Fitting a helical minibinder to BLOC-1-related complex subunit 7

The chemical problem at this site was how to hold on to a long helix with no deep pocket. Its binding face offered a stripe of nonpolar side chains, interrupted and bordered by polar and charged ones, and a partner had to cover that stripe while accommodating its edges. The target was BLOC-1-related complex subunit 7 from Cotesia, possibly just one domain of it.

Target sequence: MQQPTKRMKTSDSHLNAIASSIEAIGHLVKSIGQTHDYFLRVNKLVVKHVRDQEESKVALNLSTVDTNEP

Starting binder: SDDDDDDDDRRRRNILTLIEDINEFIMRRVKRTKKIISRARAELSAAADDDDDKAKKLRRRLDRLSAQVDRIESELEILKEILKSLLS

The two are predicted to dock like this:
């Protein structure tokens, strides 16, 4: 009398579908993390360059007495 | 030279604005991912009893993924504040 194809889906079937969605989320989070890590490394170099450039400008002004020209 | 401080400032601001744009791009992906995780949590709660071993395992994985995303979000927010300071 059992008709398995006629029964409502079990929680196992729903959990398998949810598990597949969670694996996709895992790939998405990994992708975001890798992009973020690379971005942070590039950004540290850029911020350092901006600050070093500003310090050179200040140091040059202090070493030039007249600020005029040759 | 005919370069002046306005050209250097403009170049600096352009570079920092590009970094700001990339930060916002990653932040948008983070916020969408948080939304997707929230939906998965709701689906999991609707699909299974609290004591289901498979459901517990899946909830724990969602929690770990959420924590990873939250850490990335916090780091992006810190960088955003640094960029605002450099651009002000």
């Amino acid at each position: 009398m059992q008709q398995p194809t006629k029964r409502m889906k079990t929680s196992d079937s729903h959990l398998n579908a949810i598990a597949s969605s969670i694996e996709a989320i895992g790939h998405l989070v990994k992708s975001i993390g890798q992009t973020h890590d690379y971005f942070l490394r590039v950004n540290k170099l850029v911020v350092k360059h901006v600050r070093d450039q500003e310090e050179s400008k200040v140091a040059l002004n202090l070493s030039t007495v007249d600020t005029n020209e040759p | 030279s005919d370069d002046d401080d306005d050209d250097d400032d403009r170049r600096r601001r352009n570079i920092l604005t590009l970094i700001e744009d990339i930060n916002e791009f990653i932040m948008r992906r983070v916020k969408r991912t948080k939304k997707i995780i929230s939906r998965a949590r709701a689906e999991l709660s609707a699909a299974a009893d609290d004591d289901d071993d498979k459901a517990k395992k899946l909830r724990r994985r969602l929690d770990r993924l959420s924590a990873q995303v939250d850490r990335i979000e916090s780091e992006l927010e810190i960088l955003k504040e640094i960029l605002k300071s450099l651009l002000s």

The binder had 88 residues, arranged as two helices joined by a loop. All structures and binding changes here were computed, with each variant judged by how a model rated its predicted interface, and nothing was measured. Every edit was made on the binder, starting from the running best.

Round 1. Following N23V, the binder was predicted to hold the target less tightly. Binder N23, on the first helix, lay against the ring of target F39, and valine did the same. A nonpolar side chain might seem the natural partner for phenylalanine, and the contacts did not explain the drop. One possibility was that valine, which branches close to the backbone, suited this helical position less well. The edit was dropped.

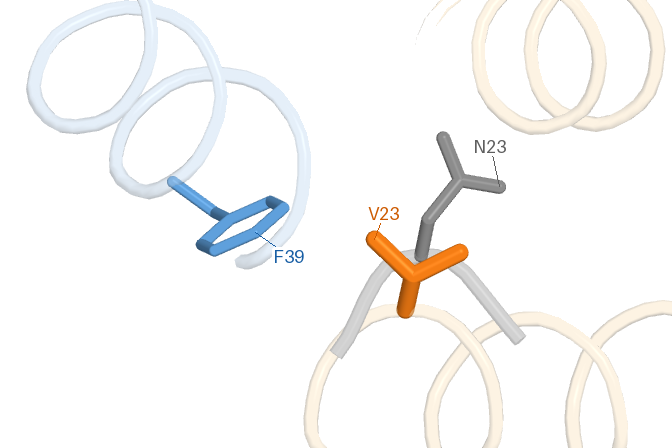
N23V beside target F39, with the old side chain in gray, the new one in orange and the target's residues in blue. Dashes in these pictures mark polar contacts in a single prediction; some don't hold up in repeat predictions, and the text doesn't count them.

Round 2. What D5N did to modelled binding was essentially nothing. Near the binder's N terminus, D5 had only grazed target K57, whereas the neutral asparagine hydrogen-bonded to target N61. Such exposed bonds compete with water, which may be why this one earned nothing. The starting design remained the running best.

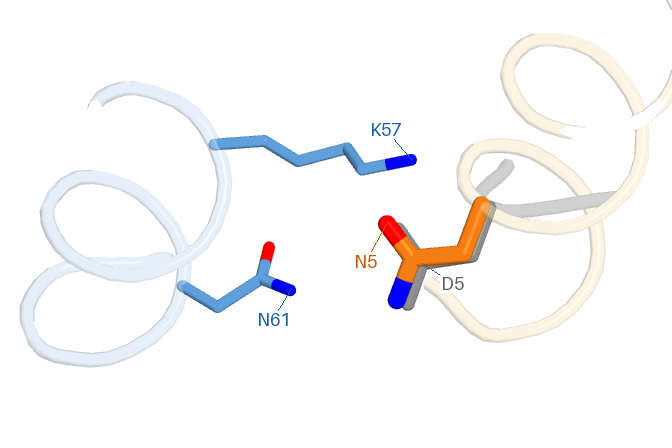
D5N with target K57 and N61, the old binder laid onto the new pose.

Round 3. Following L62Y, the predicted complex was far less stable. Binder L62, on the second helix, had rested on target I22, and tyrosine reached target I18 as well. Elsewhere, binder I19 picked up target N43, while binder R29 lost its hydrogen bond to target S31. Those distant changes suggested that the bulky, hydroxyl-tipped ring had shifted the helices out of their fit. Leucine stayed.

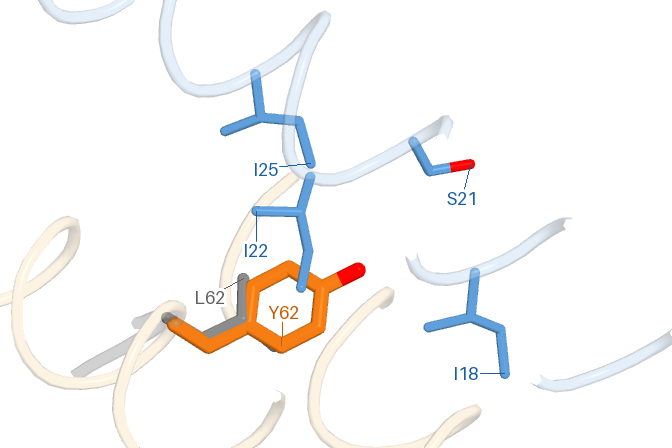
L62Y among target I18, S21, I22 and I25.

Round 4. As a result of L16F, V30Y and V69I together, computed affinity decreased. Binder I69 added target I32 to the contact that valine had made with target V29. The aromatics found little to do: F16 lost leucine's faint touch on target V50, and Y30 only skimmed target I32, as valine had. Binder R12 also left target V50, and binder L79 left target F39. No single edit could be blamed, and none was kept.

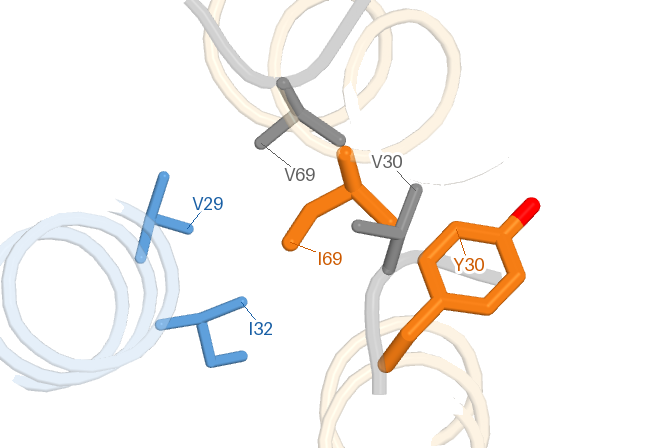
V69I and V30Y near target V29 and I32.

Round 5. With R29L, I37Y and L76N, the binder was expected to bind much more weakly. Binder L29 kept arginine's contact with target I32 but could not hydrogen-bond to target S31. Y37 hardly reached target I25, which isoleucine had covered, and N76 replaced nonpolar packing against target H36 with a hydrogen bond. Binder I19 and N23 also came off target F39, and binder E75 ended up near the like-charged target D37. New contacts with target V50 and N43 apparently did not make up for this broad disruption, and the set was discarded.

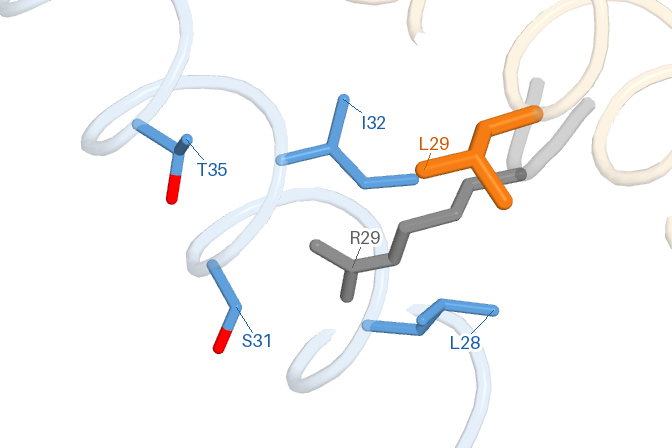
R29L with target L28, S31, I32 and T35.

Round 6. The I72V variant left predicted binding about where it was. Valine, shorter by one carbon, still lay against target I32 and H36, and binder T33 gained a contact with target I32. Either branched nonpolar residue seemed adequate here, so the running best kept I72.

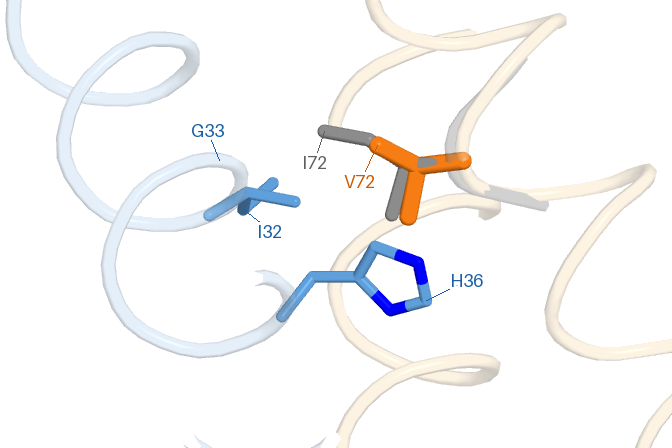
I72V next to target I32, G33 and H36.

Round 7. Following I19V, L62R and Q68H, the modelled complex was less stable. Binder V19 still met target F39 but traded target V46 for N43. R62 made only glancing contact with target I22, H68 sat on target V29 as glutamine had, and binder T33 lost target L28. Putting a charge beside the nonpolar stripe was a plausible cost, although the combination did not isolate it. All three edits were dropped.

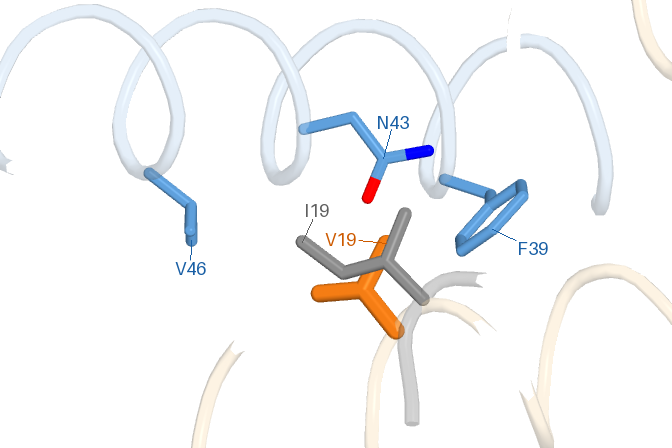
I19V with target F39, N43 and V46.

Round 8. As a result of L65S, predicted affinity fell. Binder L65 had spanned target I25, G26 and V29, and serine scarcely reached any of them. Glycine leaves a hollow on a helix surface, and leucine probably filled it while covering the neighboring nonpolar side chains. A small polar residue could do neither, and L65 was retained.

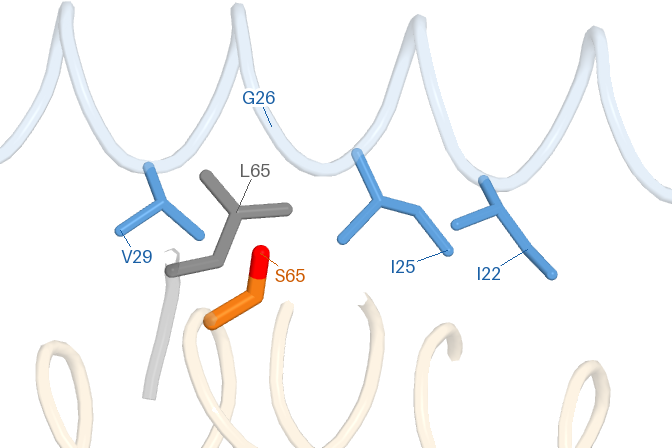
L65S facing target I22, I25, G26 and V29.

Round 9. Following I37T, E43V and L62E, the binder was predicted to bind far less tightly. Binder T37 kept only a weak touch on target I25, and E62 had no lasting contact with the target, leaving I22 without that partner. V43 met target I18 just as glutamate had. Stripping nonpolar cover from the target's isoleucines was the likeliest explanation, though the blame could not be divided. The running best was unchanged.

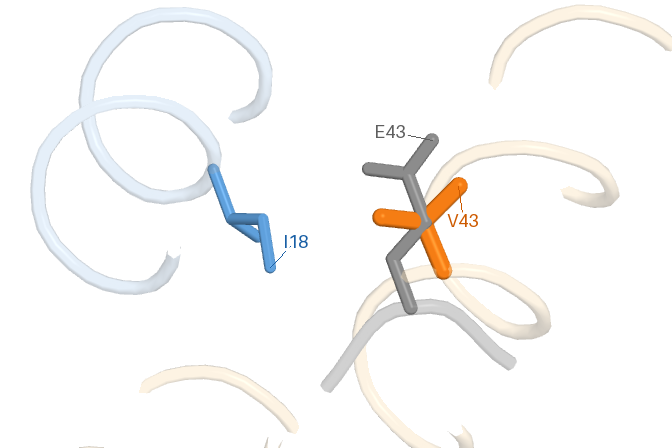
E43V against target I18.

Round 10. R61W made essentially no difference to computed binding. Binder R61 had leaned on target I22 and formed a salt bridge with target E23. Tryptophan gave up the charge pair but lay against both residues. Either its broad ring compensated or the salt bridge had been worth little. Arginine stayed in place.

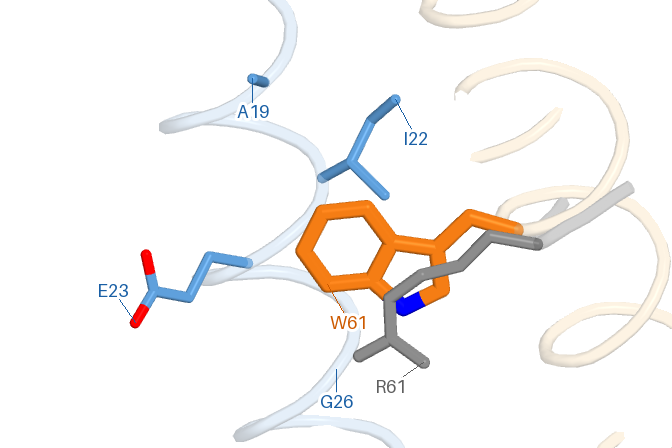
R61W near target A19, I22, E23 and G26.

Round 11. With L65N, the complex was predicted to be less stable. Asparagine reached target I25 and V29 but no longer covered G26. The hydrogen bond from binder R29 to target S31 disappeared, as did the salt bridge from binder R61 to target E23. Taken with the serine result, this suggested that position 65 needed leucine's nonpolar bulk, which a polar group of similar size could not replace. The edit was not kept.

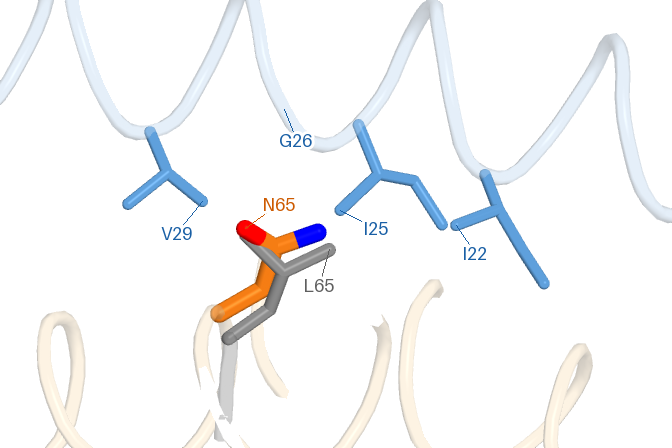
L65N facing target I22, I25, G26 and V29.

Round 12. As a result of I26W, D52E and L79T, modelled affinity decreased. Binder W26 kept target T35 and F39 and added I32. T79, however, lost leucine's hold on target F39 and N43 and merely brushed L40, while E52 in the loop lost a marginal contact with target L15. Hydrogen bonds to target S31 and H36 vanished, and binder D51 came close to the like-charged target D12. With so much rearranged, the tryptophan's own effect was unknown, and the starting design still stood.

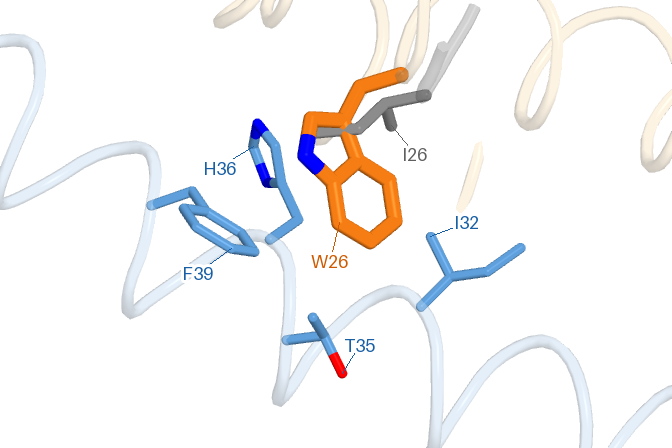
I26W among target I32, T35, H36 and F39.

Round 13. Following I19L, the binder was predicted to grip the target more tightly. Leucine met the same target residues as isoleucine, F39 and V46, and across on the second helix binder L79 gained target L40. Leucine branches farther from the backbone and favors helices, so it may have let this region settle more snugly at the same side-chain size. This variant became the running best.

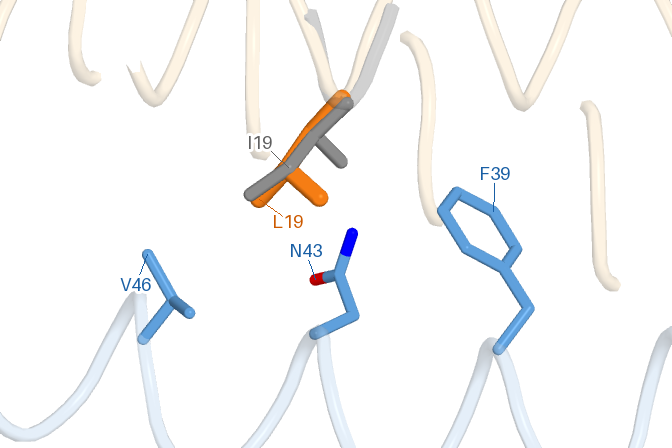
I19L with target F39, N43 and V46.

Round 14. What D2V, K35R and E75S together did to predicted binding was improve it. Binder positions 2 and 35 had no steady contact with the target before or after. S75 preserved both the hydrogen bond and the packing that glutamate had made with target H36, so a negative charge was apparently unnecessary there. The contacts did not account for the gain, and no edit could be credited alone. All three were carried forward alongside I19L.

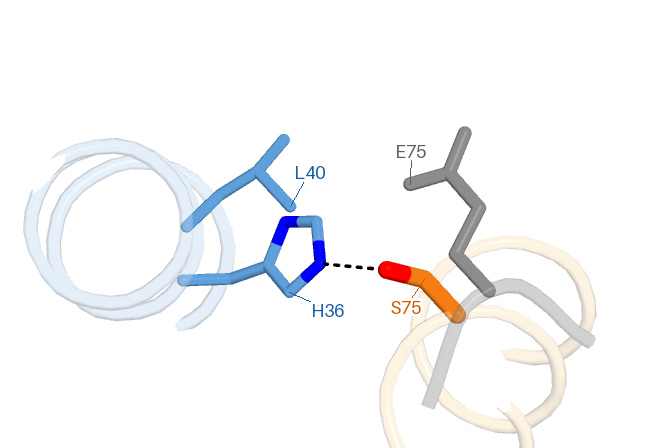
E75S beside target H36 and L40.

Round 15. Following L16A, I37R and L44Y, the computed complex was less stable. Binder A16 lost leucine's light contacts with target V46 and V50, R37 largely withdrew from target I25, and Y44 stayed on target I18. The binder gained some packing at target I32 and L15, but its R29 lost the bond to target S31, its T33 left target I32, and its D9 lost a salt bridge with target K57. Like tyrosine and threonine before it, arginine at 37 covered target I25 poorly, which may have contributed. The set was dropped.

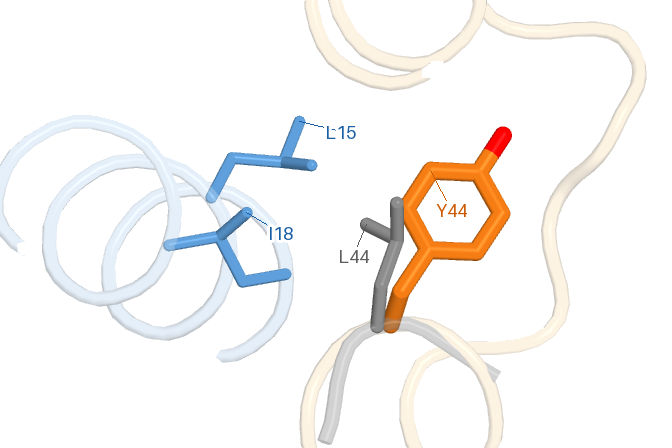
L44Y near target L15 and I18.

Round 16. After L79V, predicted affinity held about level. Binder L79 had reached target F39, L40 and N43, whereas valine kept only F39, and binder T33 lost target I32. Staying on the phenylalanine may have been enough. It also cast doubt on whether the L40 contact explained the gain in round 13. The running best kept leucine.

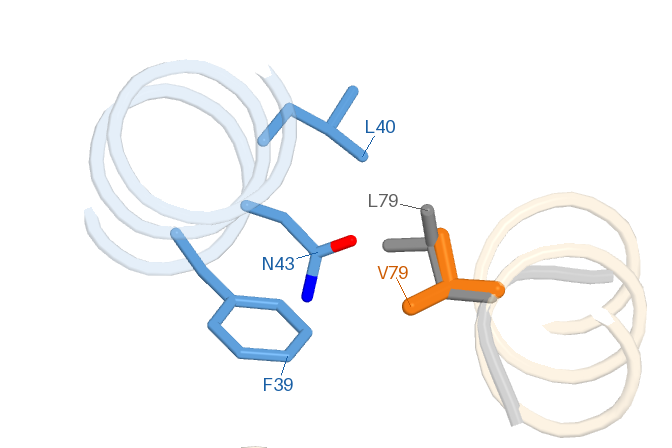
L79V with target F39, L40 and N43.

Round 17. With D51S, the binder was expected to bind about as tightly as the running best. Neither aspartate nor serine at this loop position made a lasting contact with the target, so removing the charge probably had little to act on. The edit was not adopted.

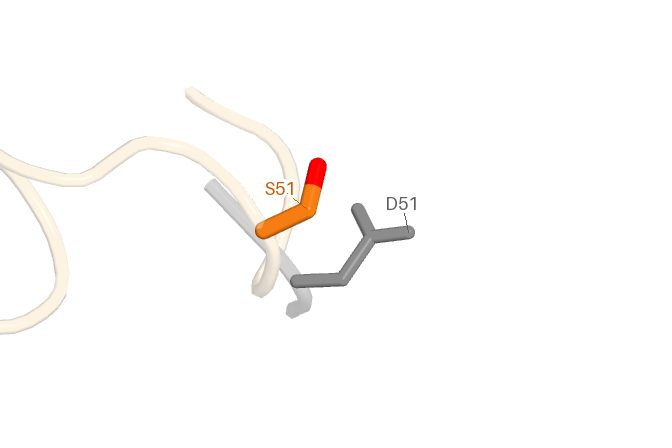
D51S, with no target residue close enough to be drawn.

The best design overall came from round 14 and carried D2V, I19L, K35R and E75S. It was predicted to bind far better than the start, and its interface was modelled with confidence.

Final binder: SVDDDDDDDRRRRNILTLLEDINEFIMRRVKRTKRIISRARAELSAAADDDDDKAKKLRRRLDRLSAQVDRIESSLEILKEILKSLLS

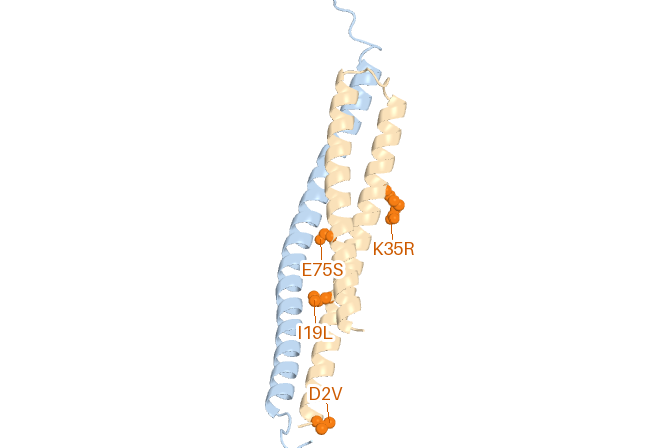
The whole final complex, with the target in pale blue, the binder in pale orange and the side chains that differ from the start as orange spheres.

For this target, the predictions favored medium-sized nonpolar side chains along the stripe. The clearest cases were binder L62 on target I22, binder L65 over target I25, G26 and V29, and binder L19 against target F39 and V46. Binder I37 on target I25 looked worth keeping too, though it was only ever changed in combination. Positions 72 and 79 tolerated valine.

At the edges, the predictions favored keeping binder N23 over valine beside target F39, and were content with serine at 75 bonding to target H36. The bond from binder R29 to target S31 was missing in several weaker designs, but was never tested alone. Binder positions 5, 51 and 61 were indifferent to the replacements tried. The changes to avoid were polar residues at 65, tyrosine at 62 and, less certainly, a charge at 62. Extra contacts from a larger ring did not by themselves signal better predicted binding.